# Side-chain substitutions in a minibinder against the toxin RelE

The starting design is a helical minibinder of 93 residues, modelled against the addiction module toxin RelE from Gammaproteobacteria.

Target sequence: MRVISKKPIREFWERHPEGRPVLEEWFRKVSRLAAVSFPELRQVFRSADYVDGYTLFDVGGNKYRIATVIHYDRQRLYVREVMTHAEYDRNAWRRK

Starting design: GYKMTEEEQFLEEGYKIDKYDEFLAKILQEIKKAAQKKDYKTIREKTLELIKEMRKFRKKFGLKAEGIVADDIAFLRKVLGEELFRKYYLANQ

The two are predicted to dock like this:
């Protein structure tokens, strides 16, 4: 899928350098993914969740969350927010 | 300190472009759903909205918007087919 964009991911790991390896691996894995539905995506990302039109990824175990919007027909993934677990619990990402 | 560096301003603009890209993509998904249902009123209304928002996006971001808009137009044409694309998109340029 085409990730729109790498910027929020890079900016996040610049603030959280310990997360860079797992976030880079997530980016590579998603960029190569050709899933055509959420069930297919979940076969690769077993902890992924679908909430209110958002696809939520767990990255680095329970350390990071990435909220996305995915259009499978266009193979586009829109990054809404890259967060620590604590930031995710505050639901700040839904307003963007 | 100083408000925003050139690097920070460049990154901020990138977020705004990404948000506009997603917004236009949402309108396209609505048009696709309307086309599947043969809801011509919604096709017409949402295609006009798309045209208006594409013009705003082009005005605000110039060349960075042009590639995104071109991809969106190609997808719209695929979704509507030639007849409806001519009727609802080309006719309103």
């Amino acid at each position: 899928m085409r990730v729109i964009s790498k910027k929020p991911i890079r900016e996040f790991w610049e603030r959280h350098p310990e997360g860079r390896p797992v976030l880079e691996e997530w980016f590579r894995k998603v960029s190569r993914l050709a899933a055509v539905s959420f069930p297919e995506l979940r076969q690769v990302f077993r902890s992924a969740d679908y909430v209110d039109g958002y696809t939520l990824f767990d990255v680095g175990g329970n350390k990071y969350r990435i909220a996305t919007v995915i259009h499978y027909d266009r193979q586009r993934l829109y990054v809404r927010e890259v967060m620590t677990h604590a930031e995710y619990d505050r639901n700040a990402w839904r307003r963007k | 300190g100083y408000k925003m560096t050139e690097e920070e301003q460049f990154l901020e603009e990138g977020y705004k472009i990404d948000k506009y890209d997603e917004f236009l993509a949402k309108i396209l998904q609505e048009i696709k759903k309307a086309a599947q249902k043969k809801d011509y009123k919604t096709i017409r209304e949402k295609t006009l909205e798309l045209i208006k928002e594409m013009r705003k996006f082009r005005k605000k971001f110039g060349l960075k918007a042009e590639g995104i808009v071109a991809d969106d137009i190609a997808f719209l044409r695929k979704v509507l087919g030639e007849e409806l694309f001519r009727k609802y998109y080309l006719a309103n340029q």

The binder's helix 2 lies across the target's strands. Binder D18 and D21 rest against target I4, while D21, E22 and A25 surround target Y78. Binder Y15 hydrogen-bonds to target E11, and Q29 and K32 reach target D73. From helix 4, D71 pairs with target R2, and D72 and F75 meet target R74.

Every structure, and every gain, loss or lack of change described here, is computed rather than measured. Each step alters the binder and is compared with the working design, the best one up to that point.

## Step 1: D21K and E22R

With D21K and E22R, the binder is predicted to bind far more weakly. Originally, D21 hydrogen-bonds to target Y78 and E22 forms a salt bridge with target R80. The variant cannot be placed reliably. Reversing both charges beside an arginine-rich surface plausibly causes repulsion, though their separate effects are unknown.

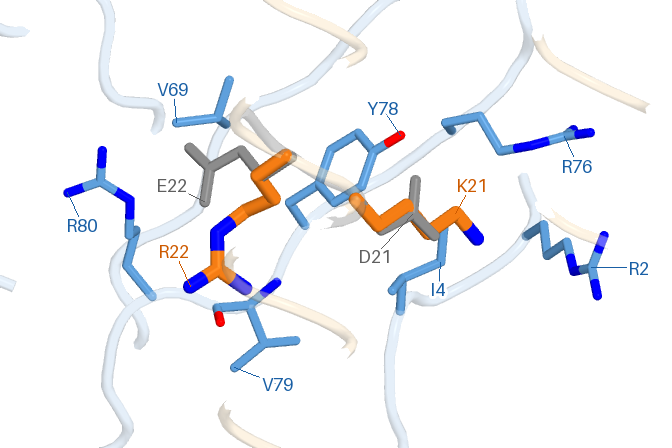
D21K and E22R are overlaid on the earlier pose near target I4, Y78 and R80, with old side chains gray, new ones orange and target residues blue. These views use one predicted model apiece and draw its polar contacts as dashes; the text counts only contacts that most of the models share.

## Step 2: Y15F and K32Y

Together, Y15F and K32Y are predicted to destabilize the complex severely. Phenylalanine lacks the hydroxyl available for Y15's hydrogen bond to target E11, and tyrosine lacks the charge that pairs K32 with target D73. No dependable binding geometry emerges, and either loss could contribute.

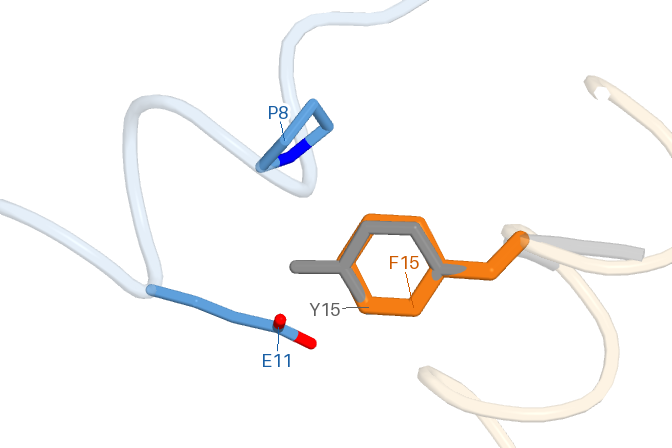
Y15F is superimposed on the earlier pose beside target P8 and E11.

## Step 3: L11M and F75D

L11M with F75D is expected to hurt badly. Binder L11 lies against target K7 and E11, and F75 against target R74. Aspartate could in principle pair with that arginine, but it gives up the ring's broad surface. With the variant's position unresolved, neither substitution can be singled out.

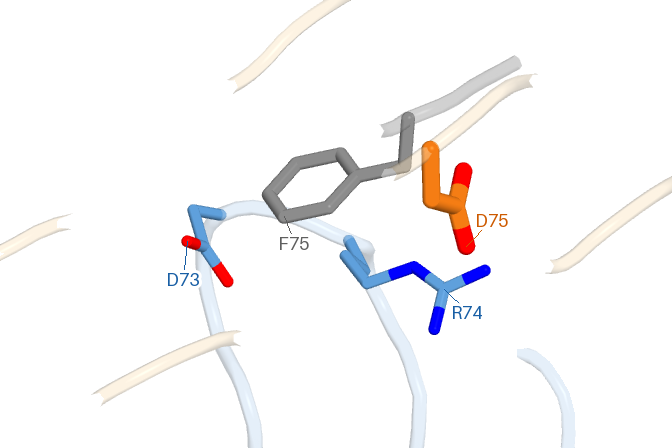
F75D is shown on the earlier pose with target D73 and R74.

## Step 4: G14H, Y15F and D72Q

Much weaker binding is predicted for G14H, Y15F and D72Q combined. Histidine adds bulk where glycine just grazes target K7, Y15 again loses its hydroxyl, and glutamine cannot keep D72's salt bridge to target R74. Any of these might explain why the model finds no convincing arrangement.

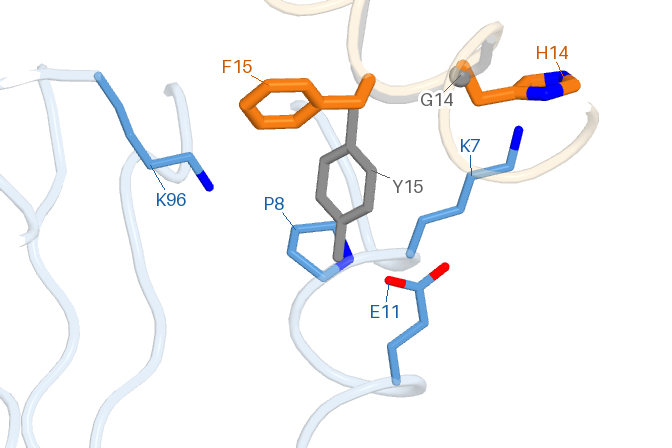
Y15F and G14H are laid onto the earlier pose near target K7, P8 and E11.

## Step 5: A25V

A25V alone is predicted to destabilize the complex greatly. The small alanine in helix 2 sits against target Y78, whereas the valine variant has no reliable placement. Valine's branched, nonpolar side chain may fit poorly here, and it is also less suited to a helix.

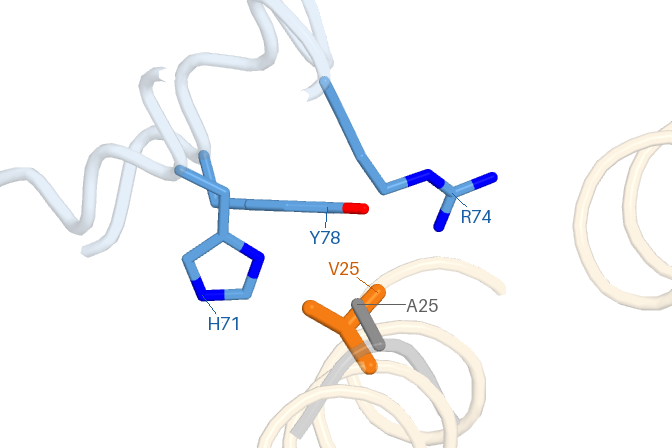
A25V is overlaid on the earlier pose among target H71, R74 and Y78.

## Step 6: K19Y

The K19Y variant is predicted to bind much more weakly. Binder K19, in helix 2, has no consistent partner on the target, yet replacing it leaves the docking uncertain. The contacts do not explain this result.

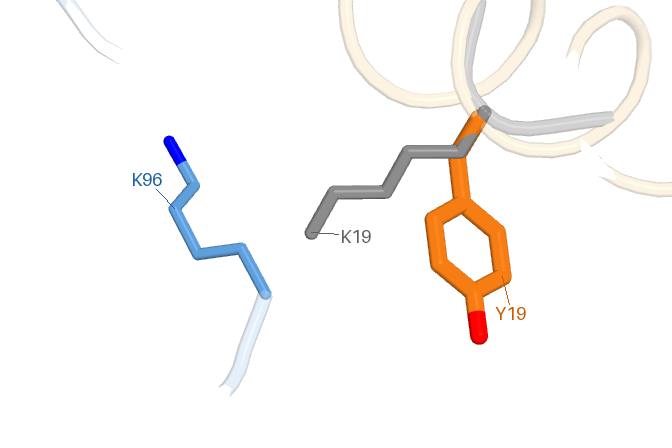
K19Y is placed on the earlier pose with target K96.

## Step 7: D18Y, K19R and Q29G

Combining D18Y, K19R and Q29G is expected to hurt considerably. Tyrosine replaces the aspartate that hydrogen-bonds to target S5, while glycine removes the side chain that reaches target H71 and D73 and may loosen helix 2. K19R preserves the charge. The variant's placement is uncertain, and the cause cannot be isolated.

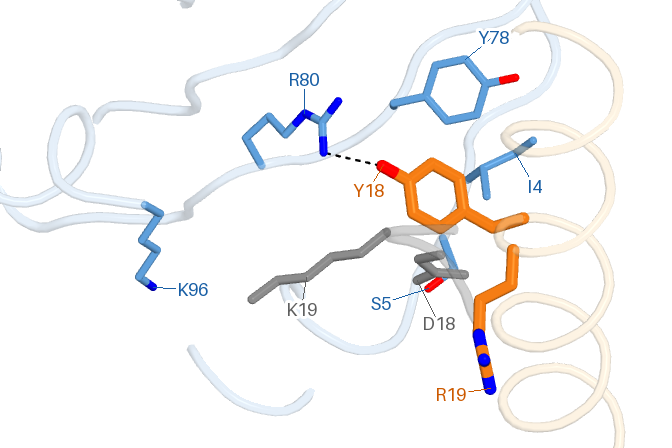
D18Y and K19R are shown with target I4, S5, Y78, R80 and K96.

## Step 8: F75H

A large destabilization of the complex is predicted for F75H. Histidine retains a ring where F75 meets target R74, but a smaller and more polar one, and no trustworthy model of the complex results. Read alongside F75D, this suggests that the position needs a broad, largely nonpolar face.

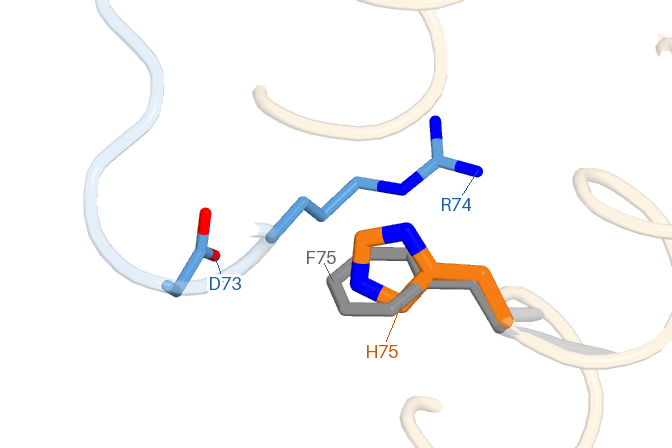
F75H is superimposed on the earlier pose next to target D73 and R74.

## Step 9: A25D

With A25D, the binder is predicted to bind far more tightly. Where alanine only rests against target Y78, aspartate hydrogen-bonds to target H71 and Y78 and forms a salt bridge with target R74. Given the valine result, the benefit probably comes from a carboxylate that complements these polar neighbours, rather than from added size.

Contacts also shift farther away: binder Y15 leaves target P8 and E11 for S5, binder L11 meets target R10, and binder E12 pairs with target K7. This variant becomes the working design.

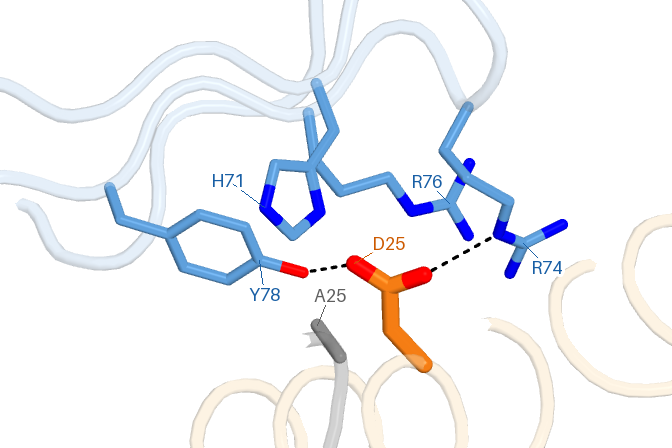
A25D is shown among target H71, R74, R76 and Y78.

## Step 10: L11S and Q29R

L11S and Q29R together are predicted to stabilize the complex. Serine only brushes target R10, which leucine lay against, and arginine keeps glutamine's contact with target H71. Elsewhere, binder E22 loses its salt bridge to target R80, while binder E6 reaches target F27 and pairs with R28, despite approaching the like-charged E24. That new contact area may account for the gain, but neither substitution can be credited alone. Both are carried forward.

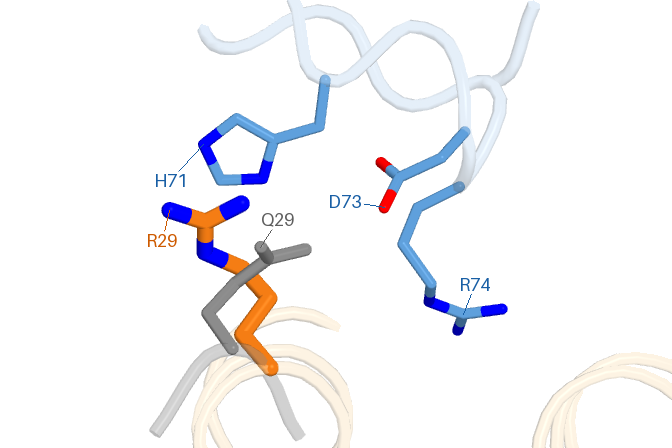
Q29R is shown beside target H71, D73 and R74.

## Step 11: F10Q and I68Y

F10Q with I68Y is expected to hurt substantially. In helix 1, binder F10 nestles among target K6, I9, W13 and F27, and its backbone hydrogen-bonds to target R10. Glutamine holds none of these contacts, and binder E6 also loses its partners. Tyrosine at 68 keeps the contact with target R2 and adds a hydrogen bond, so disengagement of helix 1 seems the likelier cause. Both substitutions are dropped.

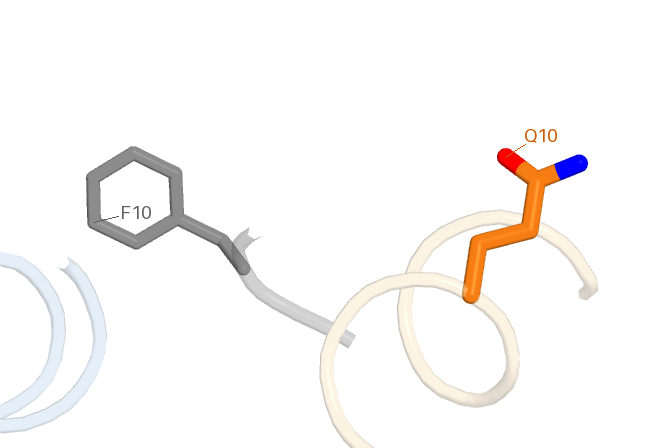
F10Q is shown with the old binder laid onto the new pose, and no target residue is near enough to be drawn.

## Step 12: F10M

On its own, F10M is predicted to make the binder bind far more weakly. Methionine touches target K6, R10 and W13 and retains the backbone hydrogen bond, but it misses I9 and F27. Binder D18 also loses its hydrogen bond to the target's K6 backbone. Hydrophobicity alone appears insufficient: the flat ring probably fills this site better than a flexible chain does.

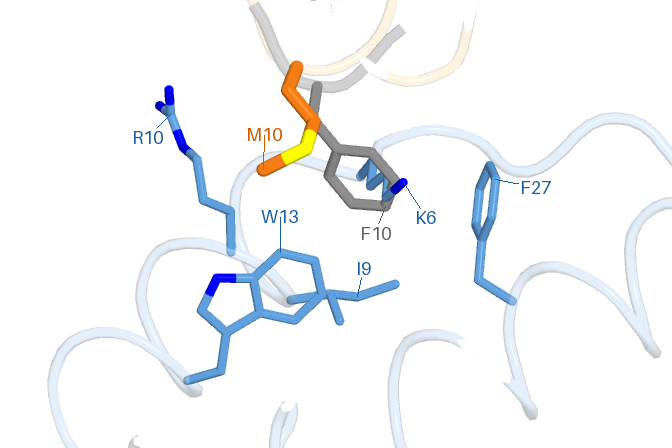
F10M is shown among target K6, I9, R10, W13 and F27.

## Step 13: F75W

F75W is predicted to leave the stability of the complex about the same. Tryptophan keeps the contact with target R74 and hydrogen-bonds to the target's D73 backbone, while binder D71 loses a salt bridge to R74. These changes may offset each other. The result fits a preference for a large aromatic face, and the working design keeps F75.

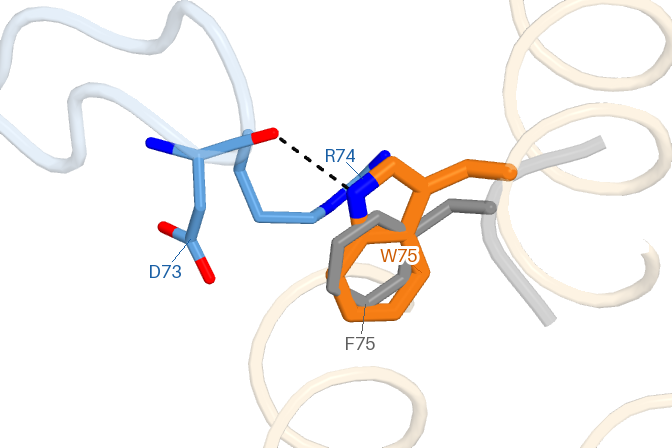
F75W is shown beside target D73 and R74.

## Step 14: E6R, L28M and I68F

The combination of E6R, L28M and I68F is predicted to destabilize the complex sharply. Arginine at binder position 6 loses the contact with target F27 and replaces the salt bridge to target R28 with a like-charge encounter. Binder M28 lies more fully against target R74 than leucine did, while D25 makes less contact there. Binder F68 still meets target R2. Repulsion at position 6 is a plausible cause, but it is not isolated.

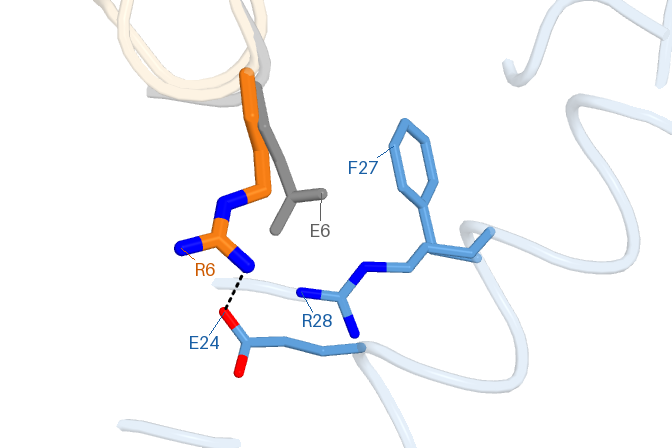
E6R is shown near target E24, F27 and R28.

## Step 15: E6F, Y15F and F23L

With E6F, Y15F and F23L, the design is predicted to bind more tightly. Binder F6 lies against target W13, E24 and F27, trading a salt bridge for aromatic contact and removing a like-charge pairing. Binder F15 meets target K6, K7 and R10, whereas tyrosine touched S5 and K7. Position 23 makes no lasting target contact with either side chain.

Binder Q9 also reaches target F27, although D25 loses its hydrogen bond to target H71. Y15F may be tolerated here because the bond to target E11 disappeared in step 9. The credit cannot be divided, and all three substitutions enter the working design.

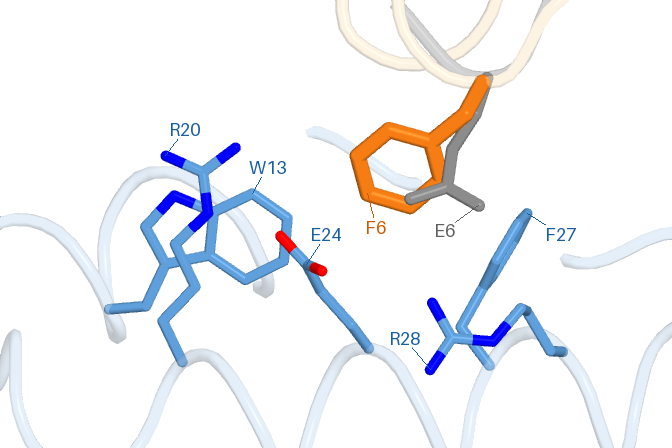
E6F is shown with target W13, R20, E24, F27 and R28.

## Step 16: S11Q

S11Q is expected to hurt greatly. Glutamine makes fuller contact with target R10 than serine does, and binder E22 and D25 regain bonds to target R80 and H71, respectively. However, binder F6 loses target W13, E24 and F27. The longer side chain may shift helix 1 away from that patch, so serine is retained.

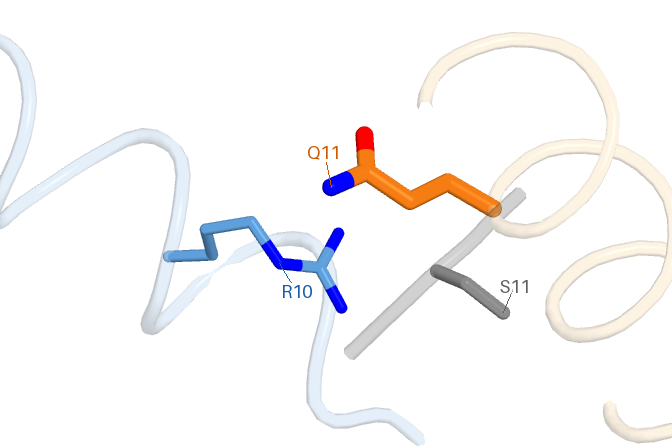
S11Q is shown next to target R10.

## The final design and the target's preferences

The best design overall is that of step 15, carrying E6F, L11S, Y15F, F23L, A25D and Q29R. It is predicted to bind far more tightly than the starting design, with a confidently modelled interface.

Final design: GYKMTFEEQFSEEGFKIDKYDELLDKILREIKKAAQKKDYKTIREKTLELIKEMRKFRKKFGLKAEGIVADDIAFLRKVLGEELFRKYYLANQ

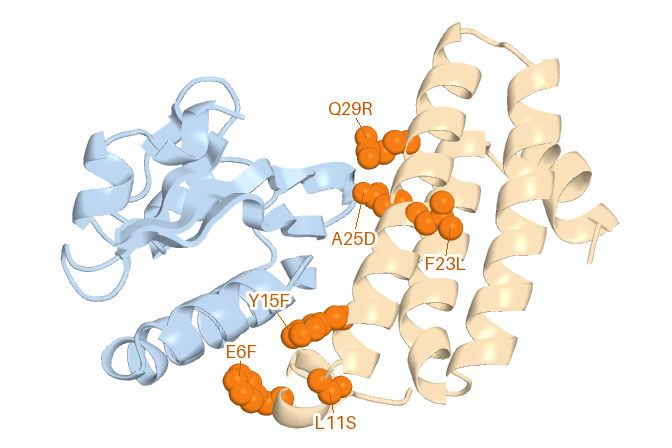
The whole final complex is shown with the target pale blue, the binder pale orange and the side chains that differ from the start as orange spheres.

The predictions favor acidic side chains facing the target's basic residues. Binder D25, the only gain traced to a single substitution, engages target R74 and Y78. Binder D18 pairs with target R2 and K6, D21 with R2 and R76, and D71 and D72 with R74 and R76. Nearby, binder R29 hydrogen-bonds to target H71, K32 complements target D73, and position 75 suits phenylalanine or tryptophan against target R74.

Around target I9, W13 and F27, the predictions favor aromatic rings: phenylalanine at binder position 10 and, on less direct evidence, at 6, with a small serine at 11. They disfavor methionine at 10, glutamine at 11, tyrosine at 19, valine at 25 and histidine at 75. Judging from combined substitutions only, positive charges at 6, 21 and 22 are also best avoided.